The binder covers a surface of a bacterial heavy metal transport/detoxification protein that runs from one face of a helix across neighboring loops and short stretches of strand. It is an 82-residue minibinder that meets this surface with its strands, their connecting loops and its third helix.

Target sequence: MSSHSGVQVKLADVHLCCQGCVDAVNTALMSVDGVDSGCDREKGTVTFTANDATTARMALDALAAAGFYGKSDNTQLTMRAVGDLPEGKVNSLKVSGIHNCCAPCCEAIKGAIATVDGVSGDTAKPRATTFEVTGNFSAAALIKAFNAAGFSARVE

Starting binder sequence: NGNEEEEKKLAEEARRRIREFIRENFPEYADRISLEVEVEEGTIFVEIYFEGERVAPIMLEDFRELLDLIYRFLRNFIRKLQ

Co-folded model of the target and the binder:
């Protein structure tokens, strides 16, 4: 019964600014058994077919662990948060696990941070997957901003 | 600066450890796989080459997670060669 159906997921608004991003997405998805995928760099989409829903979940989690986020066309198979978020406003957060392979990635990350009310600064720089954000801001708002820009990250 | 020297030493050690891991887990393919490894601000960057062509960029902070990802990637990459 399940052997006759694959699960297809299309993720939109994934950060794919360069070949390095595309290669990192492909690497993450290659690490999951039973997944075939493709990226459209210009449209910012990642499409994959998985053997079943469990495998599709593993593919989504592998992408999130690699620091990518995309809006799923399947409401039952969406990207989920990596790690816990502190409640309320904070003055400092350590961001980690975000995809930041090049200057355009870093520019997009800083752009996302700039949309968050109450942020006063960040230490992000190209090739840094860990950095700090400071000010008086909501951690949830920061993660939402990262996700809207096509990034997944954890905070602490 | 001492930080750059320490990062170079960490990268050399990481490269050696990853090389040994690949030799142990994929002995038939190890001579066809090469690596470039850098460490910068606590992030480990690995470029995996197969017969001279880059097949995977990886960047992670945690070395154990890095080895696990390399294992799963190479296992599946090698299966598709066959």
């Amino acid at each position: 019964m399940s052997s006759h159906s694959g699960v297809q997921v299309k993720l939109a608004d994934v950060h794919l600014c360069c070949q390095g991003c595309v290669d990192a997405v492909n690497t993450a998805l290659m690490s999951v058994d039973g997944v075939d995928s493709g990226c459209d760099r210009e449209k910012g989409t990642v499409t994959f077919t998985a053997n079943d829903a469990t495998t599709a979940r593993m593919a989504l989690d592998a992408l999130a662990a690699a620091g990518f986020y995309g809006k799923s066309d399947n409401t039952q198979l969406t990207m989920r948060a990596v790690g816990d978020l502190p409640e309320g406003k904070v003055n400092s957060l350590k961001v980690s696990g975000i995809h930041n392979c090049c200057a355009p990635c870093c520019e997009a990350i800083k752009g996302a941070i700039a949309t968050v009310d109450g942020v006063s600064g960040d230490t992000a720089k190209p090739r840094a997957t860990t950095f700090e954000v400071t000010g008086n801001f909501s951690a949830a708002a920061l993660i939402k901003a990262f996700n809207a820009a096509g990034f997944s990250a954890r905070v602490e | 600066n001492g930080n750059e020297e320490e990062e170079k030493k960490l990268a050399e050690e990481a490269r050696r450890r990853i090389r040994e891991f690949i030799r142990e887990n994929f002995p038939e393919y190890a001579d066809r796989i090469s690596l470039e490894v850098e460490v910068e601000e606590g992030t480990i960057f690995v470029e995996i080459y197969f017969e001279g062509e880059r097949v995977a960029p990886i960047m992670l902070e945690d070395f154990r997670e890095l080895l696990d990802l390399i294992y799963r990637f190479l296992r599946n990459f090698i299966r598709k060669l066959q």

All structures and binding effects here are computed rather than measured. Every mutation is in the binder, and each variant is compared with the parent sequence, meaning the best design so far.

## Variant 1: Met59Gly and Asn76Gln

Are Met59Gly and Asn76Gln together likely to reinforce the interaction with the target?

Prediction: No, they likely undermine it. In the binder's third strand, Met59 lies against target His99, Cys101 and Thr129, contacts that glycine cannot supply. In the third helix, Gln76 still touches target Asp33 but lacks the asparagine's hydrogen bond to the target's Met30 backbone. Binder Lys80 also loses its salt bridge to target Asp36. Either mutation could be responsible.

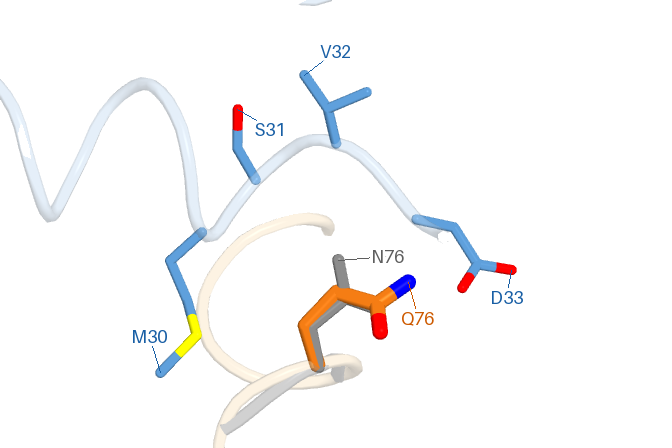
Asn76Gln near target Met30, Ser31, Val32 and Asp33, with the old side chain gray, the new one orange and target residues blue. Here and below, any dashes link polar atoms that lie close in one sampled model; the text goes by what most predictions agree on, which may be fewer bonds.

## Variant 2: Glu40Trp and Phe77Thr

What is the verdict on Glu40Trp with Phe77Thr: tighter, looser or the same binding?

Prediction: About the same. Glu40, in the first strand, forms a salt bridge with target Arg127. Tryptophan instead spreads over the target loop from Lys125 to Ala128, perhaps an even trade. Position 77, in the third helix, only grazes target Met30 with either side chain.

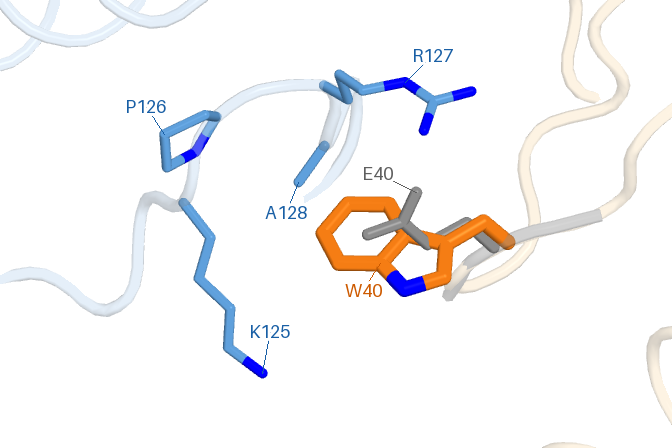
Glu40Trp beside target Lys125, Pro126, Arg127 and Ala128.

## Variant 3: Asn76Lys

How does Asn76Lys compare with the parent sequence?

Prediction: It probably underperforms. Lysine hydrogen-bonds to the target backbone at Val32 and Val35 instead of Met30, and binder Lys80 loses its salt bridge to target Asp36. The longer side chain may disturb a neighborhood that suits compact asparagine.

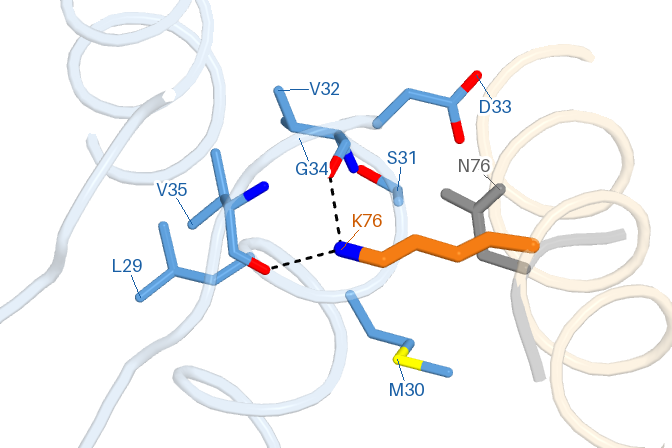
Asn76Lys beside the target stretch from Leu29 to Val35.

## Variant 4: Glu61Ser

Is a colleague right to expect the Glu61Ser variant to bind more poorly than the parent sequence?

Prediction: Yes, it is expected to bind more poorly. From a binder loop, Glu61 hydrogen-bonds to target Thr129 and Thr130. Serine makes only glancing contact with them, probably because it is too short.

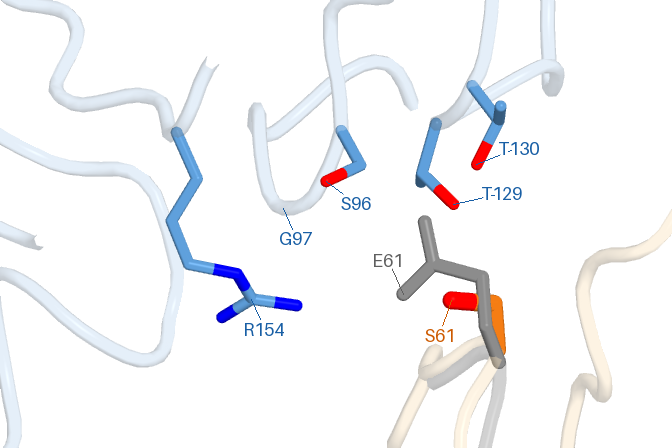
Glu61Ser near target Ser96, Gly97, Thr129, Thr130 and Arg154.

## Variant 5: Leu69Phe and Asn76Arg

If Leu69Phe and Asn76Arg were the only differences from the parent sequence, would predicted binding stay the same?

Prediction: No, it would decrease. Leu69, in the third helix, just brushes target Ser31, whereas phenylalanine meets target Thr27, Ala28 and Ser31. Arg76 adds hydrogen bonds to the target backbone and a salt bridge with target Asp36. However, binder Ile58 loses contact with target Thr27, so the bulkier pair may shift how the binder sits.

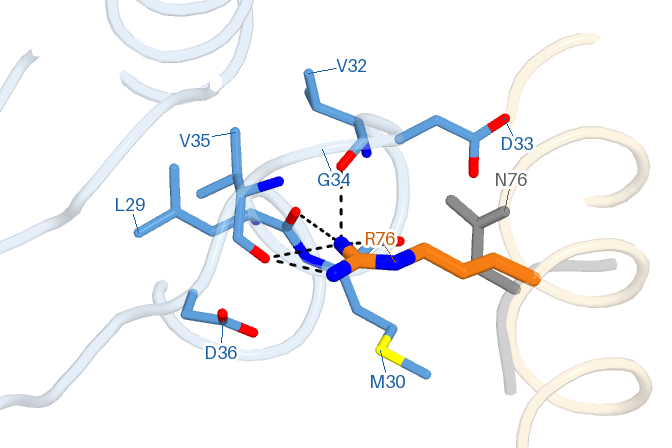
Asn76Arg near target Leu29, Met30 and Val32 through Asp36.

## Variant 6: Glu38Met and Ile58Ala

Are Glu38Met and Ile58Ala likely to strengthen the interaction?

Prediction: No, they likely weaken it. In the parent sequence, Glu38 in the first strand pairs with target Arg127, and Ile58 in the third rests on target Thr27. Methionine removes the charge and alanine most of the bulk. The variant cannot be placed reliably on the target, so its contacts are unknown, as is each mutation's share of the loss.

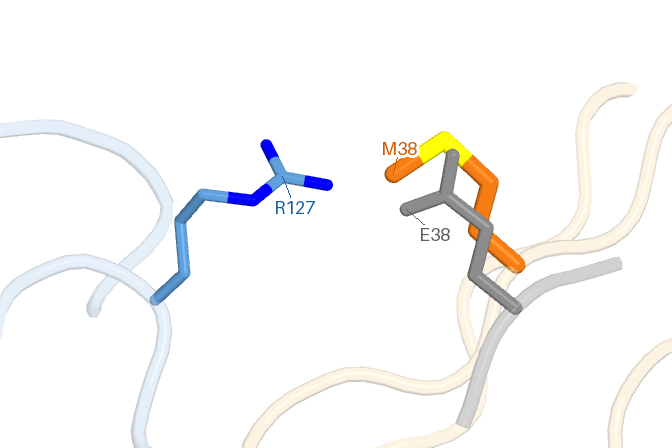
Glu38Met with target Arg127.

## Variant 7: Asn25Tyr and Leu60Lys

Do Asn25Tyr and Leu60Lys make predicted binding tighter, looser or the same?

Prediction: Tighter. Position 25, in the first helix, has no lasting target contact before or after. Leu60, in the third strand, has none either, but lysine hydrogen-bonds to the backbone of target Ala65. Binder Glu61 also gains contact with target Ser96. Lysine's long reach is a plausible explanation, although neither mutation is tested alone. Both enter the parent sequence.

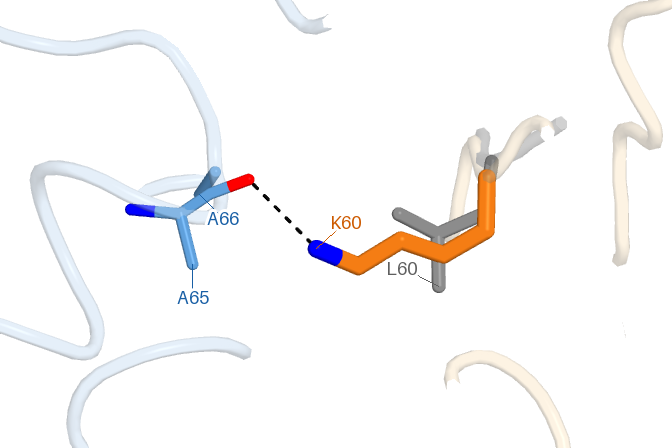
Leu60Lys near target Ala65 and Ala66.

## Variant 8: Met59Leu

How does Met59Leu fare against the updated parent sequence?

Prediction: It probably outperforms it. Leucine keeps methionine's contacts with target Cys101 and Thr129, though not His99. Binder Thr43 and Asn76 gain hydrogen bonds to the target backbone at Thr129 and Ser31, respectively, while binder Glu61 loses its links to target Ser96 and Thr130. A branched, less flexible hydrophobic side chain may seat the strand better. Leu59 is carried forward.

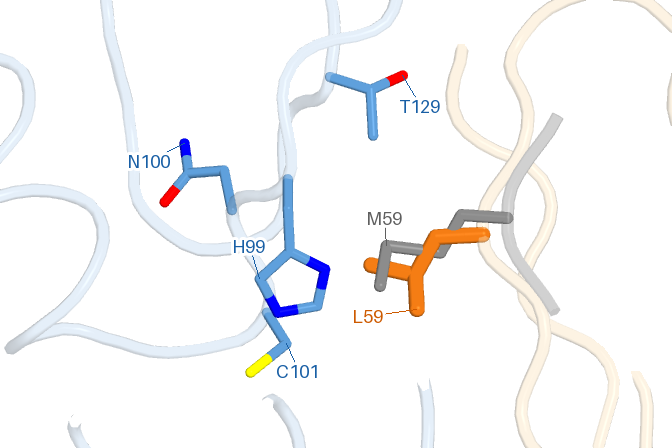
Met59Leu near target His99, Asn100, Cys101 and Thr129.

## Variant 9: Pro57Phe

Is it true, as a colleague expects, that Pro57Phe weakens binding?

Prediction: No, the variant is expected to bind far more strongly. Pro57, in the third strand, touches only target Asp23. Phenylalanine lies against target Gly20, Asp23 and Cys101, and its backbone hydrogen-bonds to target Thr27. Binder Leu59 now reaches target His99 too. The ring probably fills space beside the tiny glycine, while removing proline frees a backbone NH for hydrogen bonding. Phe57 joins the parent sequence.

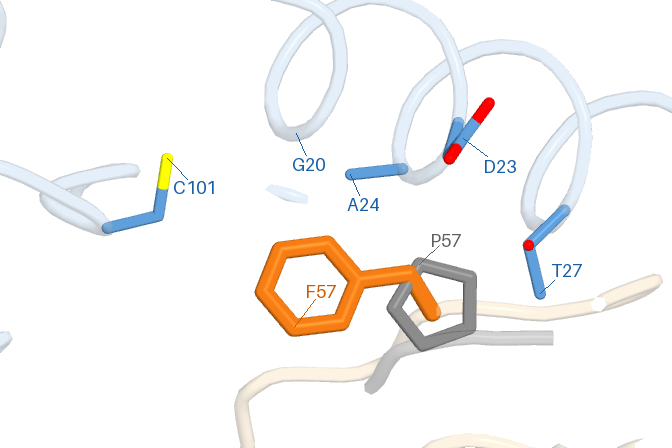
Pro57Phe near target Gly20, Asp23, Ala24, Thr27 and Cys101.

## Variant 10: Arg54Glu

With Arg54Glu as the only change, would predicted binding hold steady?

Prediction: Yes, roughly. Arg54, in the third strand, forms a salt bridge with target Asp23, and glutamate puts a like charge there instead. That the reversal is tolerated suggests this pairing contributes little.

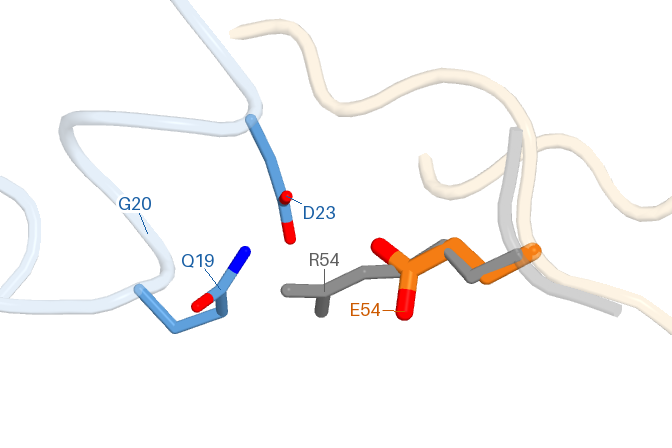
Arg54Glu near target Gln19, Gly20 and Asp23.

## Variant 11: Asn76His

Is Asn76His likely to reinforce the interaction?

Prediction: No, it likely undermines it. Asn76 now hydrogen-bonds to the target backbone at both Met30 and Ser31. Histidine touches target Met30 and Asp33 but keeps only the Met30 bond. Its ring may fit here less well than the small amide.

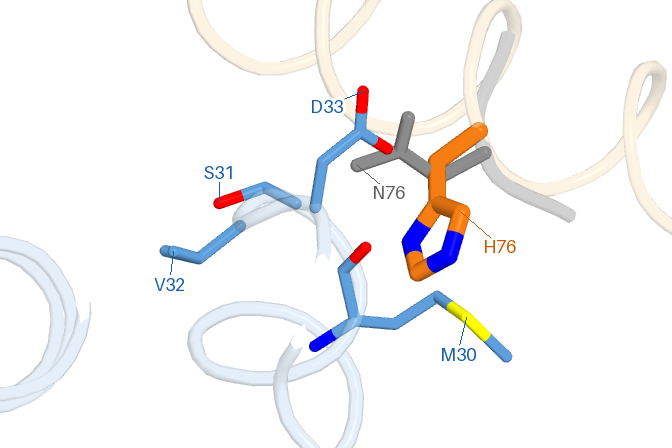
Asn76His near target Met30, Ser31, Val32 and Asp33.

## Variant 12: Asn76Lys

In the current parent sequence, does Asn76Lys give tighter, looser or unchanged predicted binding?

Prediction: Looser. Lysine again bonds to the target backbone at Val32 and Val35, giving up asparagine's bonds at Met30 and Ser31. A new contact between binder Phe77 and target Met30 does not compensate. Which backbone groups are engaged, and by how long a side chain, seems to matter.

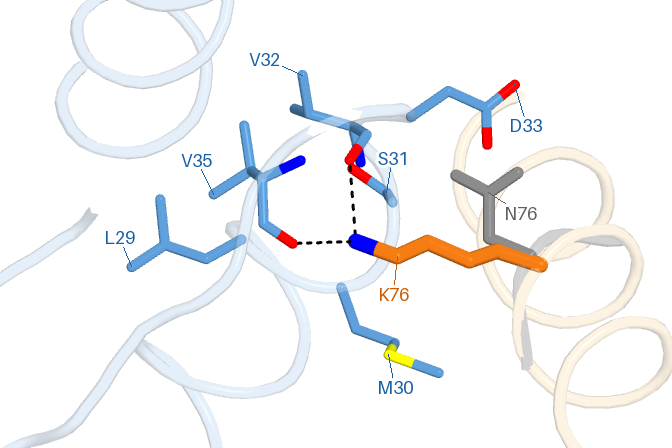
Asn76Lys near target Leu29 through Asp33 and Val35.

## Variant 13: Glu40Trp and Arg54Asn

How do Glu40Trp and Arg54Asn together measure up to the parent sequence?

Prediction: They probably match it. Trp40 gives up the salt bridge with target Arg127 but stays against that residue and hydrogen-bonds to the backbone of target Pro126. Asn54 lets go of target Asp23. Neither salt bridge appears essential.

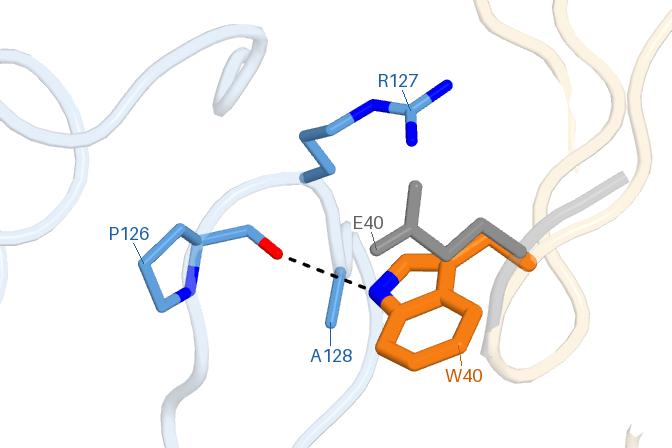
Glu40Trp beside target Pro126, Arg127 and Ala128.

## Variant 14: Glu40His and Glu61Asn

Is a colleague correct to predict poorer binding with Glu40His and Glu61Asn?

Prediction: Yes, poorer binding is expected. His40 touches target Arg127 without a salt bridge. In this parent sequence, Glu61 hydrogen-bonds to target Thr129, Thr130 and the Gly97 backbone, and pairs with target Arg154. Shorter, neutral asparagine keeps only the Thr130 bond. The earlier serine result makes position 61 the likelier cause, but a histidine effect cannot be excluded.

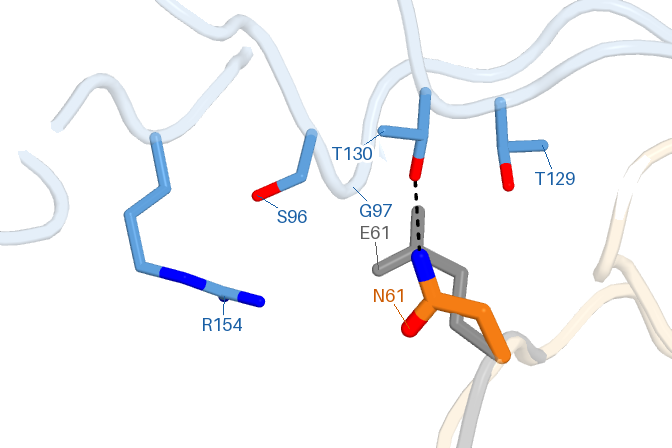
Glu61Asn near target Ser96, Gly97, Thr129, Thr130 and Arg154.

## Variant 15: Glu41Asp

If Glu41Asp were the sole difference, would predicted binding remain the same?

Prediction: Yes, about the same. At this binder loop position, aspartate preserves the salt bridge to target Lys125. It loses glutamate's contact with target Ala128, which apparently matters little.

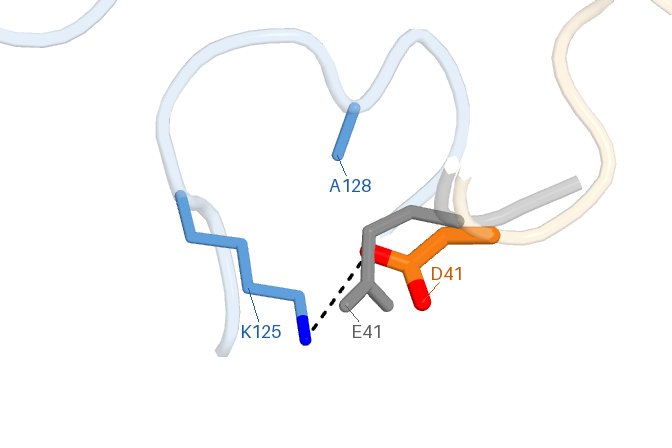
Glu41Asp near target Lys125 and Ala128.

## Variant 16: Phe45Leu

Is Phe45Leu likely to strengthen the interaction?

Prediction: No, it likely leaves it much as it is. From the second strand, both side chains rest against target Arg127, although binder Leu59 loses touch with target His99 in the variant. Nonpolar bulk seems sufficient here without an aromatic ring.

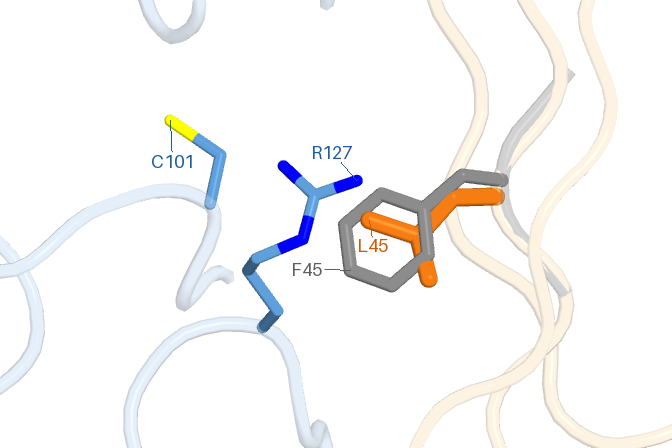
Phe45Leu near target Cys101 and Arg127.

## Variant 17: Arg75His

What is the verdict on Arg75His: tighter, looser or the same?

Prediction: About the same. Arg75, in the third helix, only skims target Ser31, and histidine makes no consistent contact. There is probably little to lose here.

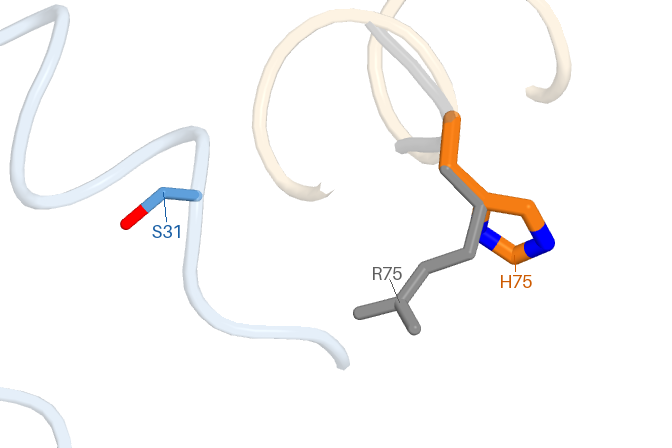
Arg75His near target Ser31.

## Variant 18: Phe77Met

How does Phe77Met compare with the parent sequence?

Prediction: It probably matches it. The faint contact with target Met30 disappears, and binder Lys80 loses both that residue and its salt bridge to target Asp36. These contacts seem dispensable, so losing the same bridge may not explain the earlier setbacks.

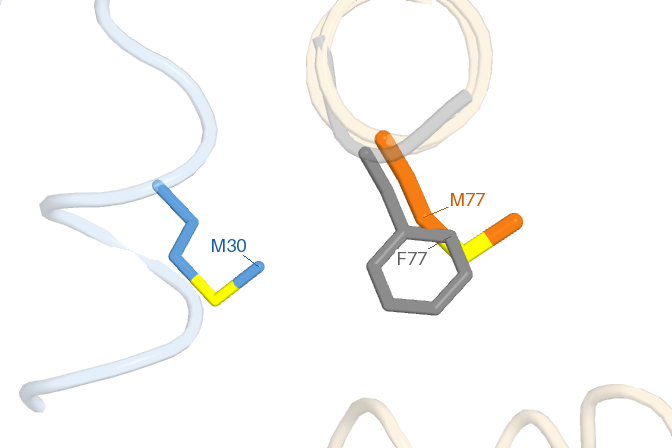
Phe77Met near target Met30.

## Variant 19: Phe73Leu

Is a colleague right to expect weaker binding from Phe73Leu?

Prediction: Yes, weaker binding is expected. In the third helix, Phe73 spans target Thr27 and Met30. Leucine touches target Met30 and Ser31 but no longer Thr27. Binder Lys80 also loses its contacts, but since that was tolerated with Phe77Met, the ring's coverage of the target helix is the likelier explanation.

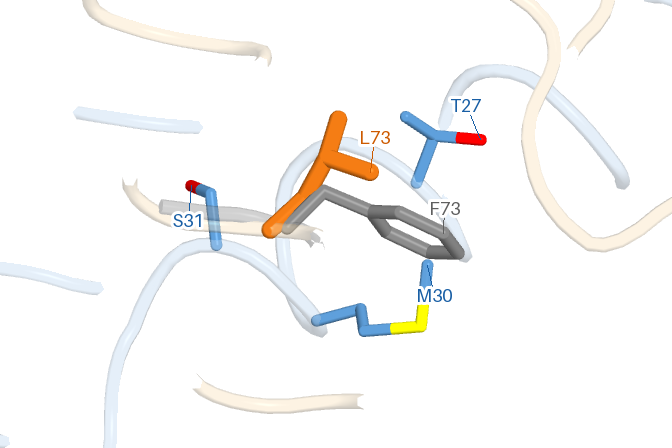
Phe73Leu near target Thr27, Met30 and Ser31.

## What this target wants from a binder

The best design is variant 9, carrying Asn25Tyr, Pro57Phe, Met59Leu and Leu60Lys. It is predicted to bind far better than the starting binder, with a confidently modelled interface.

Final binder sequence: NGNEEEEKKLAEEARRRIREFIREYFPEYADRISLEVEVEEGTIFVEIYFEGERVAFILKEDFRELLDLIYRFLRNFIRKLQ

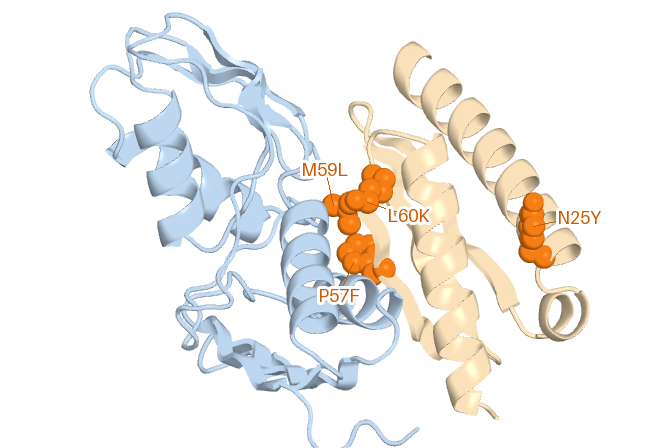
The final complex, with the target pale blue, the binder pale orange and side chains that differ from the start as orange spheres.

The predictions favor a hydrophobic third strand in the binder, with phenylalanine at 57 beside target Gly20 and Cys101, and leucine at 59 against target Cys101 and Thr129. Lysine at 60 may help by reaching the target backbone, though its benefit is not separated from that of binder Tyr25. Position 61 favors glutamate, long and charged enough to engage the target's threonines and Arg154. In the third helix, the predictions favor an aromatic ring at 73 over target Thr27 and Met30, and compact asparagine at 76 against the target backbone.

Binder positions 40, 41, 45, 54, 75 and 77 accept at least some substitutions with little predicted effect. The changes to avoid are restoring proline at 57, shortening Glu61, shrinking Phe73, enlarging Asn76, and removing the charge at 38 together with the bulk at 58.